The starting design was a nanobody that rested its long CDR3 loop against a helix-turn-helix transcriptional regulator from Bacillaceae. All the structures described here were computed rather than measured, as was every gain, loss or lack of change in binding.

Target sequence: MTNETFKLIRLYTGLSQQGFAEKINVGKATVSMIEGGKRPITDNVKSKLASHFDLTDDFFVYLEKMKSISHINNTIK

Starting nanobody: QVQLQESGGGLVQAGGSLRLSCAASGSILSLRAMGWYRQAPGKEREFVAGINSAGSTKYADSVKGRFTISRDNAKNTVYLQMNSLKPEDTAVYYCAVADIPFFLLRVDREENYGYWGQGTQVTVSS

In silico complex, binder last:
């Protein structure tokens, strides 16, 4: 999973960085650092994502398609 | 704020059927996953069935082929049709609604549900 994909997941939930951190039970700084490319996505963070979301290969293909169509990058927080 | 009310529980003989209903009030639920959990005496609450906002369903292995979850978004209601009931199905049944309106939330994760009903008793006699 890339840091860009991590951010896309958050953007599709409609949650702020703080709200997303609370949802998956990580620190807000962890979310902001991952999205800023300053920190890798650890196995602990991947596990917490998978406990809440259906992170299948089809899901990631869907996210890439939605990024190209919806201009999702314009909703950066 | 979402408020949930289960109905349709009761006493039934093994092999019988019941249909549970859960009416929601307070907000529009068409974008949220909905689910059913159950808790038998002395056991932890367990997932029974879930349905996401796109209509995709998931079931616990113990109920597959016997139970059917459905939703009526116009009535803000989720249903659980329970067929071929067994004494092991005896429990308090709770309906639940997801904490965020996101179609790719796992419906089988208790922590994804932020709103819970008070429960309805289902008792299956042998």
């Amino acid at each position: 999973m890339t840091n860009e994909t991590f951010k896309l997941i958050r953007l599709y939930t409609g949650l702020s960085q703080q709200g997303f951190a609370e949802k998956i039970n990580v620190g807000k700084a962890t979310v902001s650092m991952i999205e800023g490319g300053k920190r890798p996505i650890t196995d602990n963070v991947k596990s917490k994502l998978a406990s809440h979301f259906d992170l299948t290969d089809d899901f990631f293909v869907y996210l890439e398609k939605m990024k190209s169509i919806s201009h999702i990058n314009n909703t950066i927080k | 704020q979402v408020q949930l009310q289960e109905s349709g529980g009761g006493l039934v003989q093994a092999g019988g059927s019941l249909r549970l209903s859960c009416a929601a009030s307070g907000s529009i639920l068409s974008l949220r996953a909905m689910g059913w959990y159950r808790q038998a005496p002395g056991k932890e609450r367990e997932f029974v069935a879930g349905i996401n906002s796109a209509g995709s369903t998931k079931y616990a292995d113990s109920v597959k082929g016997r139970f059917t979850i459905s939703r009526d978004n116009a009535k803000n209601t989720v249903y659980l049709q329970m067929n071929s009931l067994k004494p092991e199905d005896t429990a308090v049944y709770y309906c639940a609604v997801a904490d965020i309106p996101f179609f790719l939330l796992r419906v089988d994760r208790e922590e994804n549900y932020g709103y819970w009903g008070q429960g309805t008793q289902v008792t299956v006699s042998s």

Numbering runs sequentially along each chain, with no antibody scheme. Positions 99 to 112 all lie in the binder's CDR3, and every lower number below belongs to the target.

The loop began with a salt bridge from D99 to the target's K23. A hydrophobic stretch followed: I100 lay against T13, L15 and K23, F102 against Y12, T13 and F53, F103 against Y62, L104 against F59, and L105 against F53. The backbones of L104 and R106 hydrogen-bonded to those of D54 and H52, respectively. Further along, R109, E111 and N112 gathered around the target's S51 and H52.

The first variant combined D99Y, R106M and N112Q, and its predicted affinity was lower. It could not be placed reliably on the target. The replacements removed the charge that paired with K23, the arginine that bonded to the backbone of A50, and the asparagine that linked K23 and H52. Any of these losses could have mattered, and the starting design remained the running best.

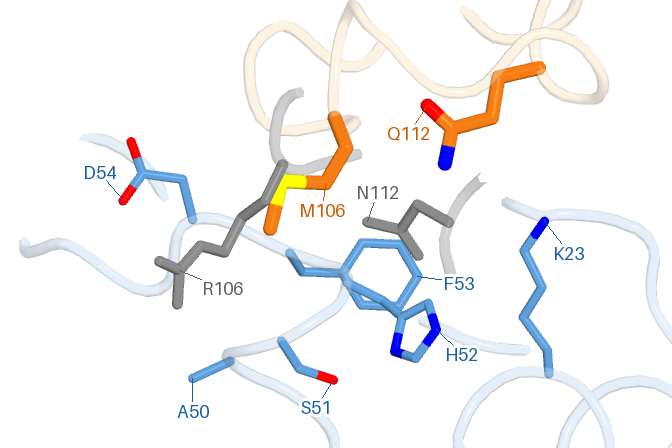
R106M and N112Q near the target's K23 and A50 to D54, with old side chains in gray, new ones in orange and target residues in blue. In every panel, a dashed line is a polar contact in that particular model; the text follows the consensus of the predictions, so the two can differ.

R109L, tried alone, reduced predicted binding. Arginine had leaned against the target's S51 and hydrogen-bonded to its backbone, whereas the leucine variant had no dependable bound arrangement. A leucine side chain cannot donate a hydrogen bond, which suggested that this spot preferred a polar group.

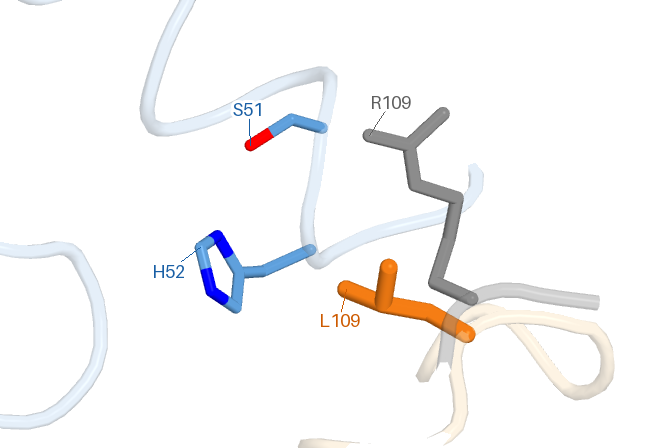
R109L beside the target's S51 and H52.

With F103Y and R109S together, predicted affinity increased. Serine kept the hydrogen bond to the S51 backbone while giving up arginine's packing, and Y103 only grazed Y62, where phenylalanine had made fuller contact. These contacts did not explain the gain, though they suggested that a small hydroxyl could be enough at 109. The pair was carried forward in the new running best.

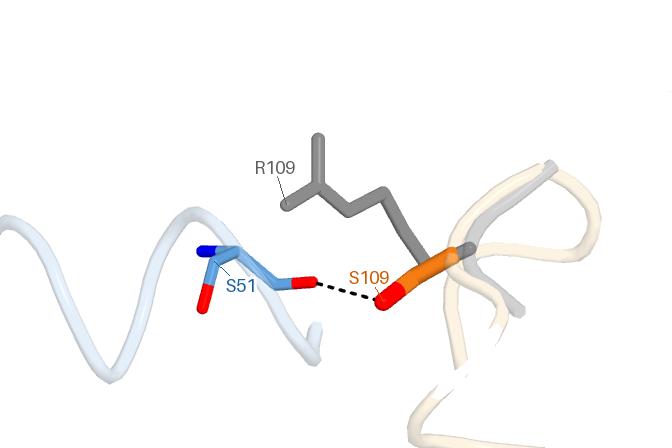
R109S next to the target's S51.

Next came Y103Q, L104Y and L105I, which improved predicted binding. Y104 retained the backbone bond to D54 and reached both F59 and Y62, while leucine had reached only F59. Q103 made no lasting contact, and I105 merely brushed K23 and H52 to D54. Elsewhere, F102 gained contact with F59, and E111 formed a hydrogen bond to N25. An aromatic ring among the target's own aromatics was a plausible source of the gain, although its effect was not isolated. This variant became the running best.

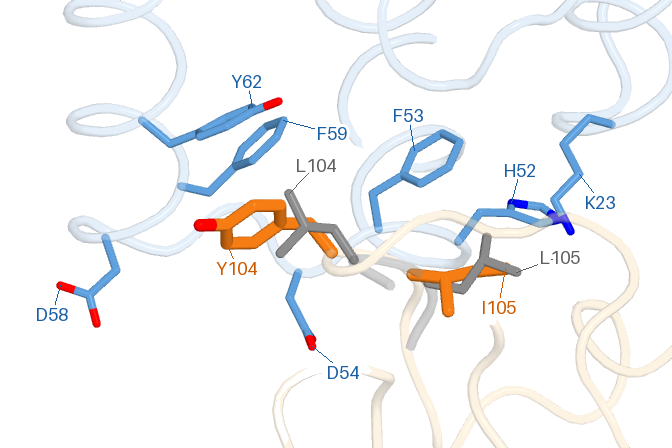
L104Y and L105I among the target's K23, F53, D54, F59 and Y62.

Pairing D99L with I100V made predicted affinity much lower, and no trustworthy complex emerged. Leucine could not reproduce aspartate's salt bridge to K23, and valine offered less surface to T13, L15 and K23 than isoleucine had. Losing the charge was the more drastic chemical change, but either replacement could have contributed.

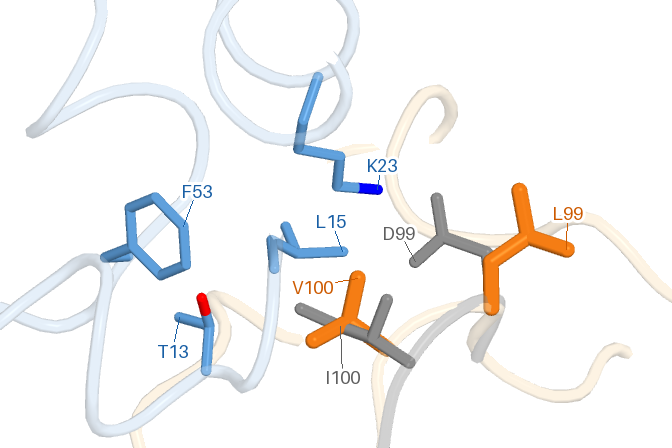
D99L and I100V with the target's T13, L15, K23 and F53.

The single replacement F102L was expected to hurt binding. Leucine still met Y12 and T13 but no longer reached F53 or F59, and nearby I100 lost its contact with T13. Q103 and Y104 picked up backbone hydrogen bonds to Y12, apparently without making up the difference. Reaching the target's phenylalanines seemed to be part of the job at 102.

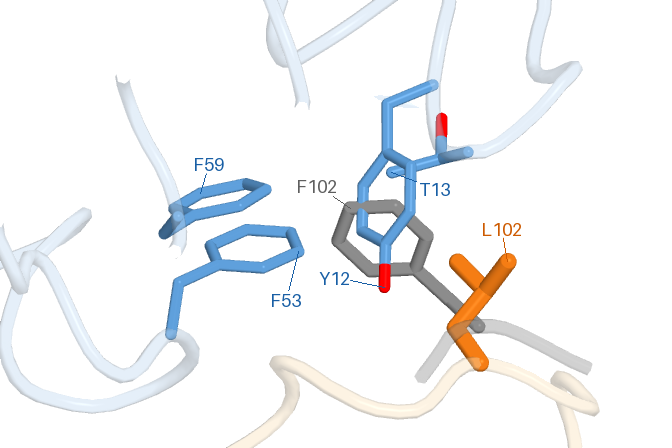
F102L amid the target's Y12, T13, F53 and F59.

A variant carrying I100V, F102V and Y104R showed a large decrease in predicted affinity. V100 touched only K23, V102 touched only T13, and E111 lost its bond to N25. R104 looked well connected: it kept the D54 backbone bond, lay against Y12 and F59, hydrogen-bonded to T56 and formed a salt bridge with D58. One reading was that new polar contacts, which must compete with water, could not repay the hydrophobic packing lost with the shorter valines.

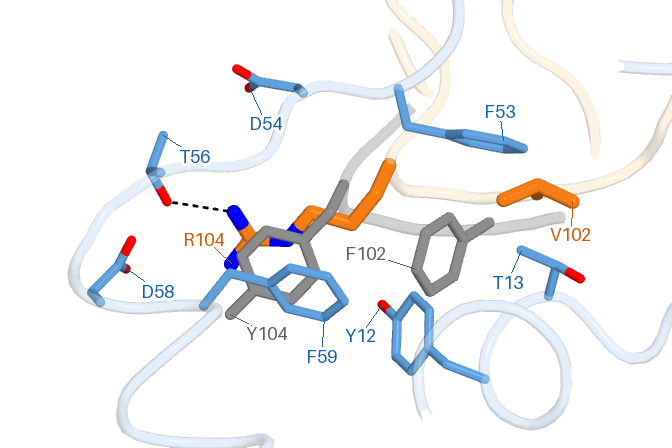
Y104R and F102V near the target's Y12, T13, F53, T56, D58 and F59.

Predicted binding was greatly reduced by D99A, F102Y and S109A, which left the nanobody's placement uncertain. The alanines removed the carboxylate facing K23 and the hydroxyl beside the S51 backbone, while tyrosine brought a hydroxyl into a largely aromatic patch. All were plausible costs that this variant could not separate.

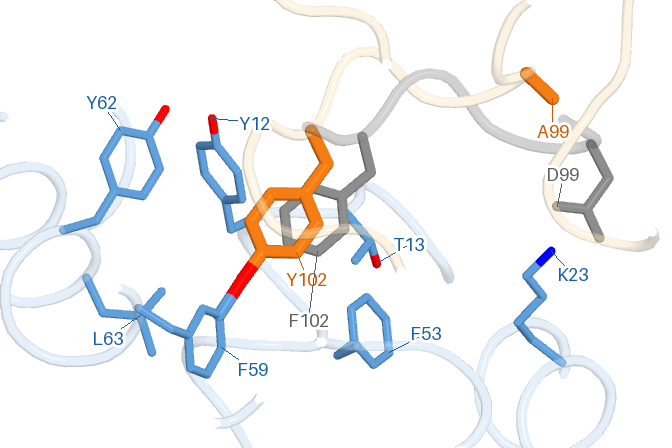
F102Y and D99A with the target's Y12, T13, K23, F53 and F59.

When Y104G, I105L and S109R were combined, predicted affinity decreased. L105 and R109 were the starting residues, and they recovered their old contacts with F53 and S51. Glycine preserved the backbone bond to D54 but had no side chain to cover F59 and Y62, and the bond from E111 to N25 also disappeared. The result suggested that 104 contributed more than its backbone, though the reversions may have shared the cost.

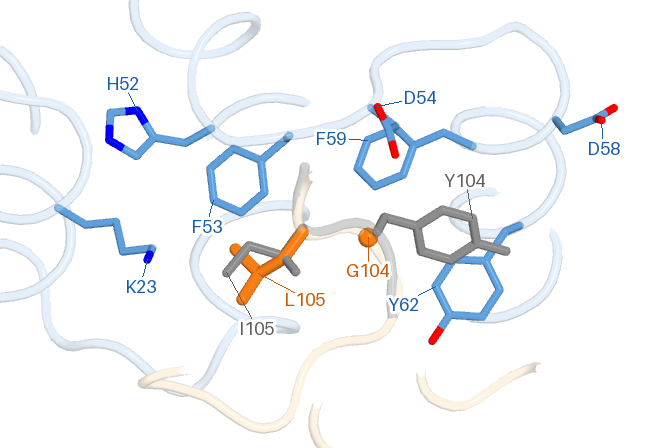
Y104G and I105L alongside the target's F53, D54, F59 and Y62.

Y104S with N112G was expected to hurt badly, and the modelled complex was too uncertain to interpret. Serine took away the ring that had covered F59 and Y62. Glycine removed the side chain that had engaged K23 and H52, and it may also have loosened the loop.

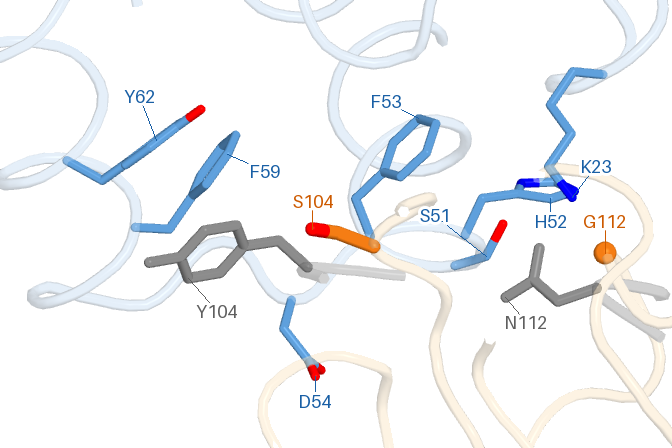
Y104S and N112G, overlaid on the earlier design's pose, near the target's K23, H52, F59 and Y62.

For D99R, Y104L and R106K, predicted affinity was far lower, with no reliable binding geometry. Arginine at 99 put a positive charge where aspartate had paired with the positive K23, probably turning attraction into repulsion. Leucine gave up the aromatic ring at 104, and lysine may not have matched arginine's fit along A50 to F53. The running best was still the design with Q103, Y104, I105 and S109.

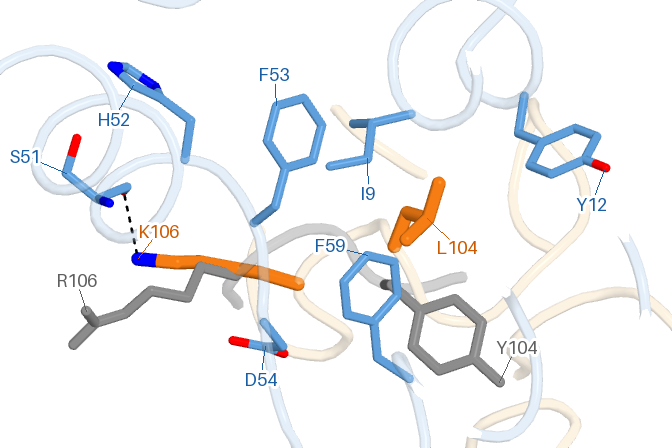
Y104L and R106K with the target's Y12, S51 to D54 and F59.

The combination of F102I and Y104W gave higher predicted affinity. Tryptophan kept the D54 backbone bond, spread across Y12, D54, D58, F59 and Y62, and made a backbone hydrogen bond to Y12, as did Q103. I102 lost F59 but held Y12, T13 and, unlike the earlier leucine and valine, F53. The broad indole probably suited this aromatic surface, with isoleucine preserving enough packing beside it. Both replacements entered the running best.

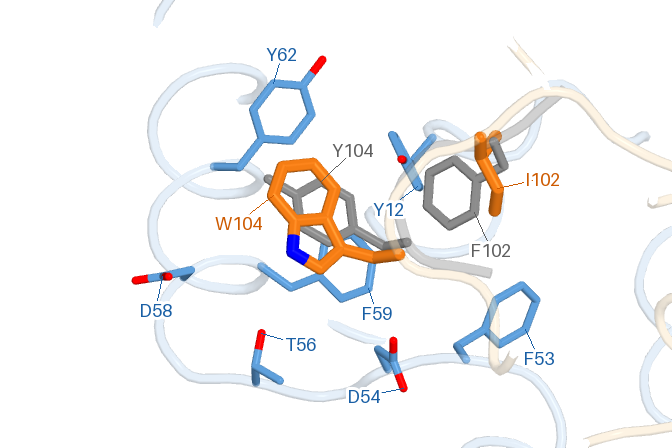
Y104W and F102I among the target's Y12, F53, D54, D58, F59 and Y62.

On its own, I105Y improved predicted binding and was kept. Where isoleucine had made only glancing contacts, tyrosine settled against F53 and hydrogen-bonded to K23. Its neighbours adjusted: R106 gained contact with S51, and E111 made a backbone hydrogen bond to K23, while N112 lost its bond to that lysine. A ring tipped with a hydroxyl appeared well matched to a site bordered by both an aromatic and a charged residue.

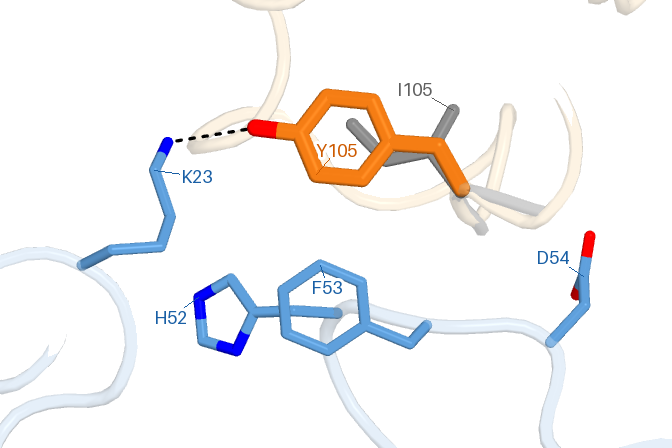
I105Y beside the target's K23, H52, F53 and D54.

Introducing D99F, Y105N and E111Y sharply decreased predicted affinity, and the nanobody found no convincing position. D99, Y105 and E111 had all interacted with K23, and E111 had also bonded to N25 and H52. Removing the negative charges along with the ring against F53 probably undid much of this network.

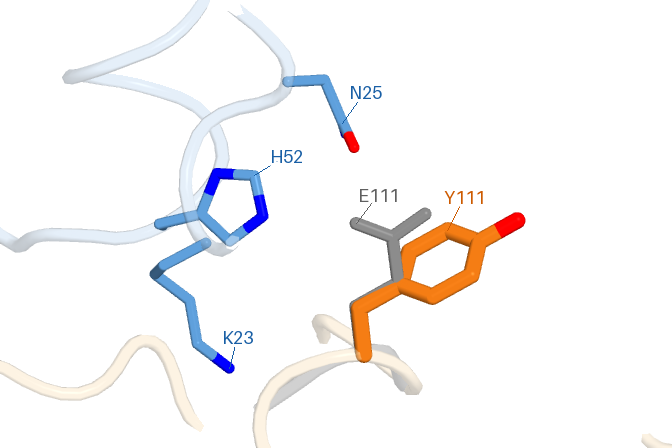
E111Y, superimposed on the earlier design's pose, with the target's K23, N25 and H52.

I100Y together with W104L left predicted binding much reduced. The new contacts could not be read with confidence. Tyrosine may have been too bulky for isoleucine's place against T13 and L15, and leucine was unlikely to span the surface that tryptophan had covered.

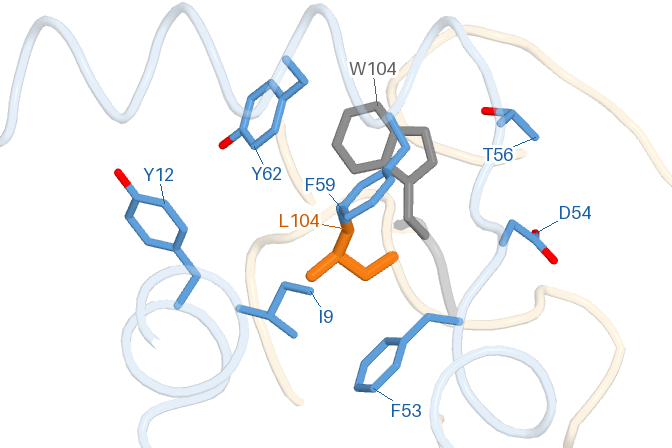
W104L near the target's Y12, F53, D54, F59 and Y62.

D99Y and S109Y were expected to hurt substantially, and this variant also lacked a well-defined complex. Large rings replaced the small polar side chains at K23 and the S51 backbone. Lost polar bonds and crowding were both possible causes, and the running best stayed as it was.

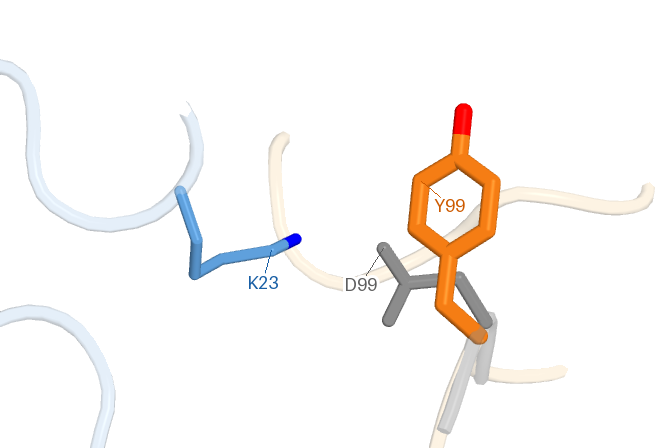
D99Y, laid onto the earlier design's pose, beside the target's K23.

The best design overall was therefore the one reached with I105Y. It differed from the start by F102I, F103Q, L104W, L105Y and R109S, with far higher predicted affinity and a confidently modelled interface.

Final nanobody: QVQLQESGGGLVQAGGSLRLSCAASGSILSLRAMGWYRQAPGKEREFVAGINSAGSTKYADSVKGRFTISRDNAKNTVYLQMNSLKPEDTAVYYCAVADIPIQWYRVDSEENYGYWGQGTQVTVSS

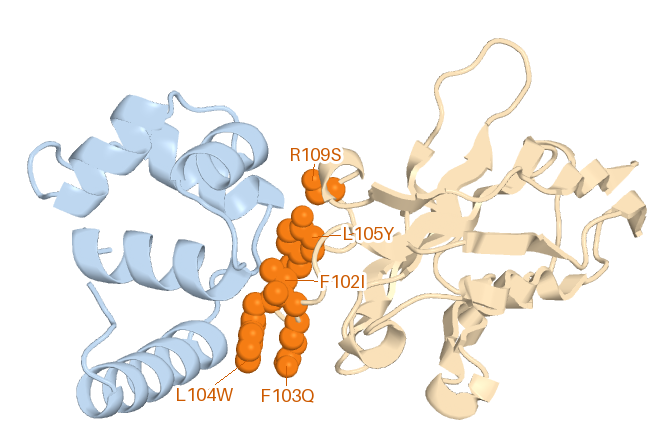
The whole final complex, with the target in pale blue, the binder in pale orange and the side chains that differ from the start as orange spheres.

Against this target, the predictions favored a CDR3 with a hydrophobic centre and polar anchors on either side. The centre did best with tryptophan at 104, covering the target's Y12, F59 and Y62 while its backbone paired with D54, and with tyrosine at 105, bridging F53 and K23. Beside them, the preferred choices were isoleucine at 100 and a hydrophobic residue at 102 that reached F53, as isoleucine and phenylalanine did. Position 103 did not appear to need a ring.

The favored anchors were aspartate at 99 opposite K23, a hydrogen-bond donor such as serine at 109 for the S51 backbone, and the original R106, E111 and N112 around H52. Every variant that replaced D99, R106, E111 or N112 had lower predicted affinity, although each carried other replacements too. The predictions argued against removing the negative charge near K23, putting leucine or valine at 102, shrinking the side chain at 104, or making 109 nonpolar.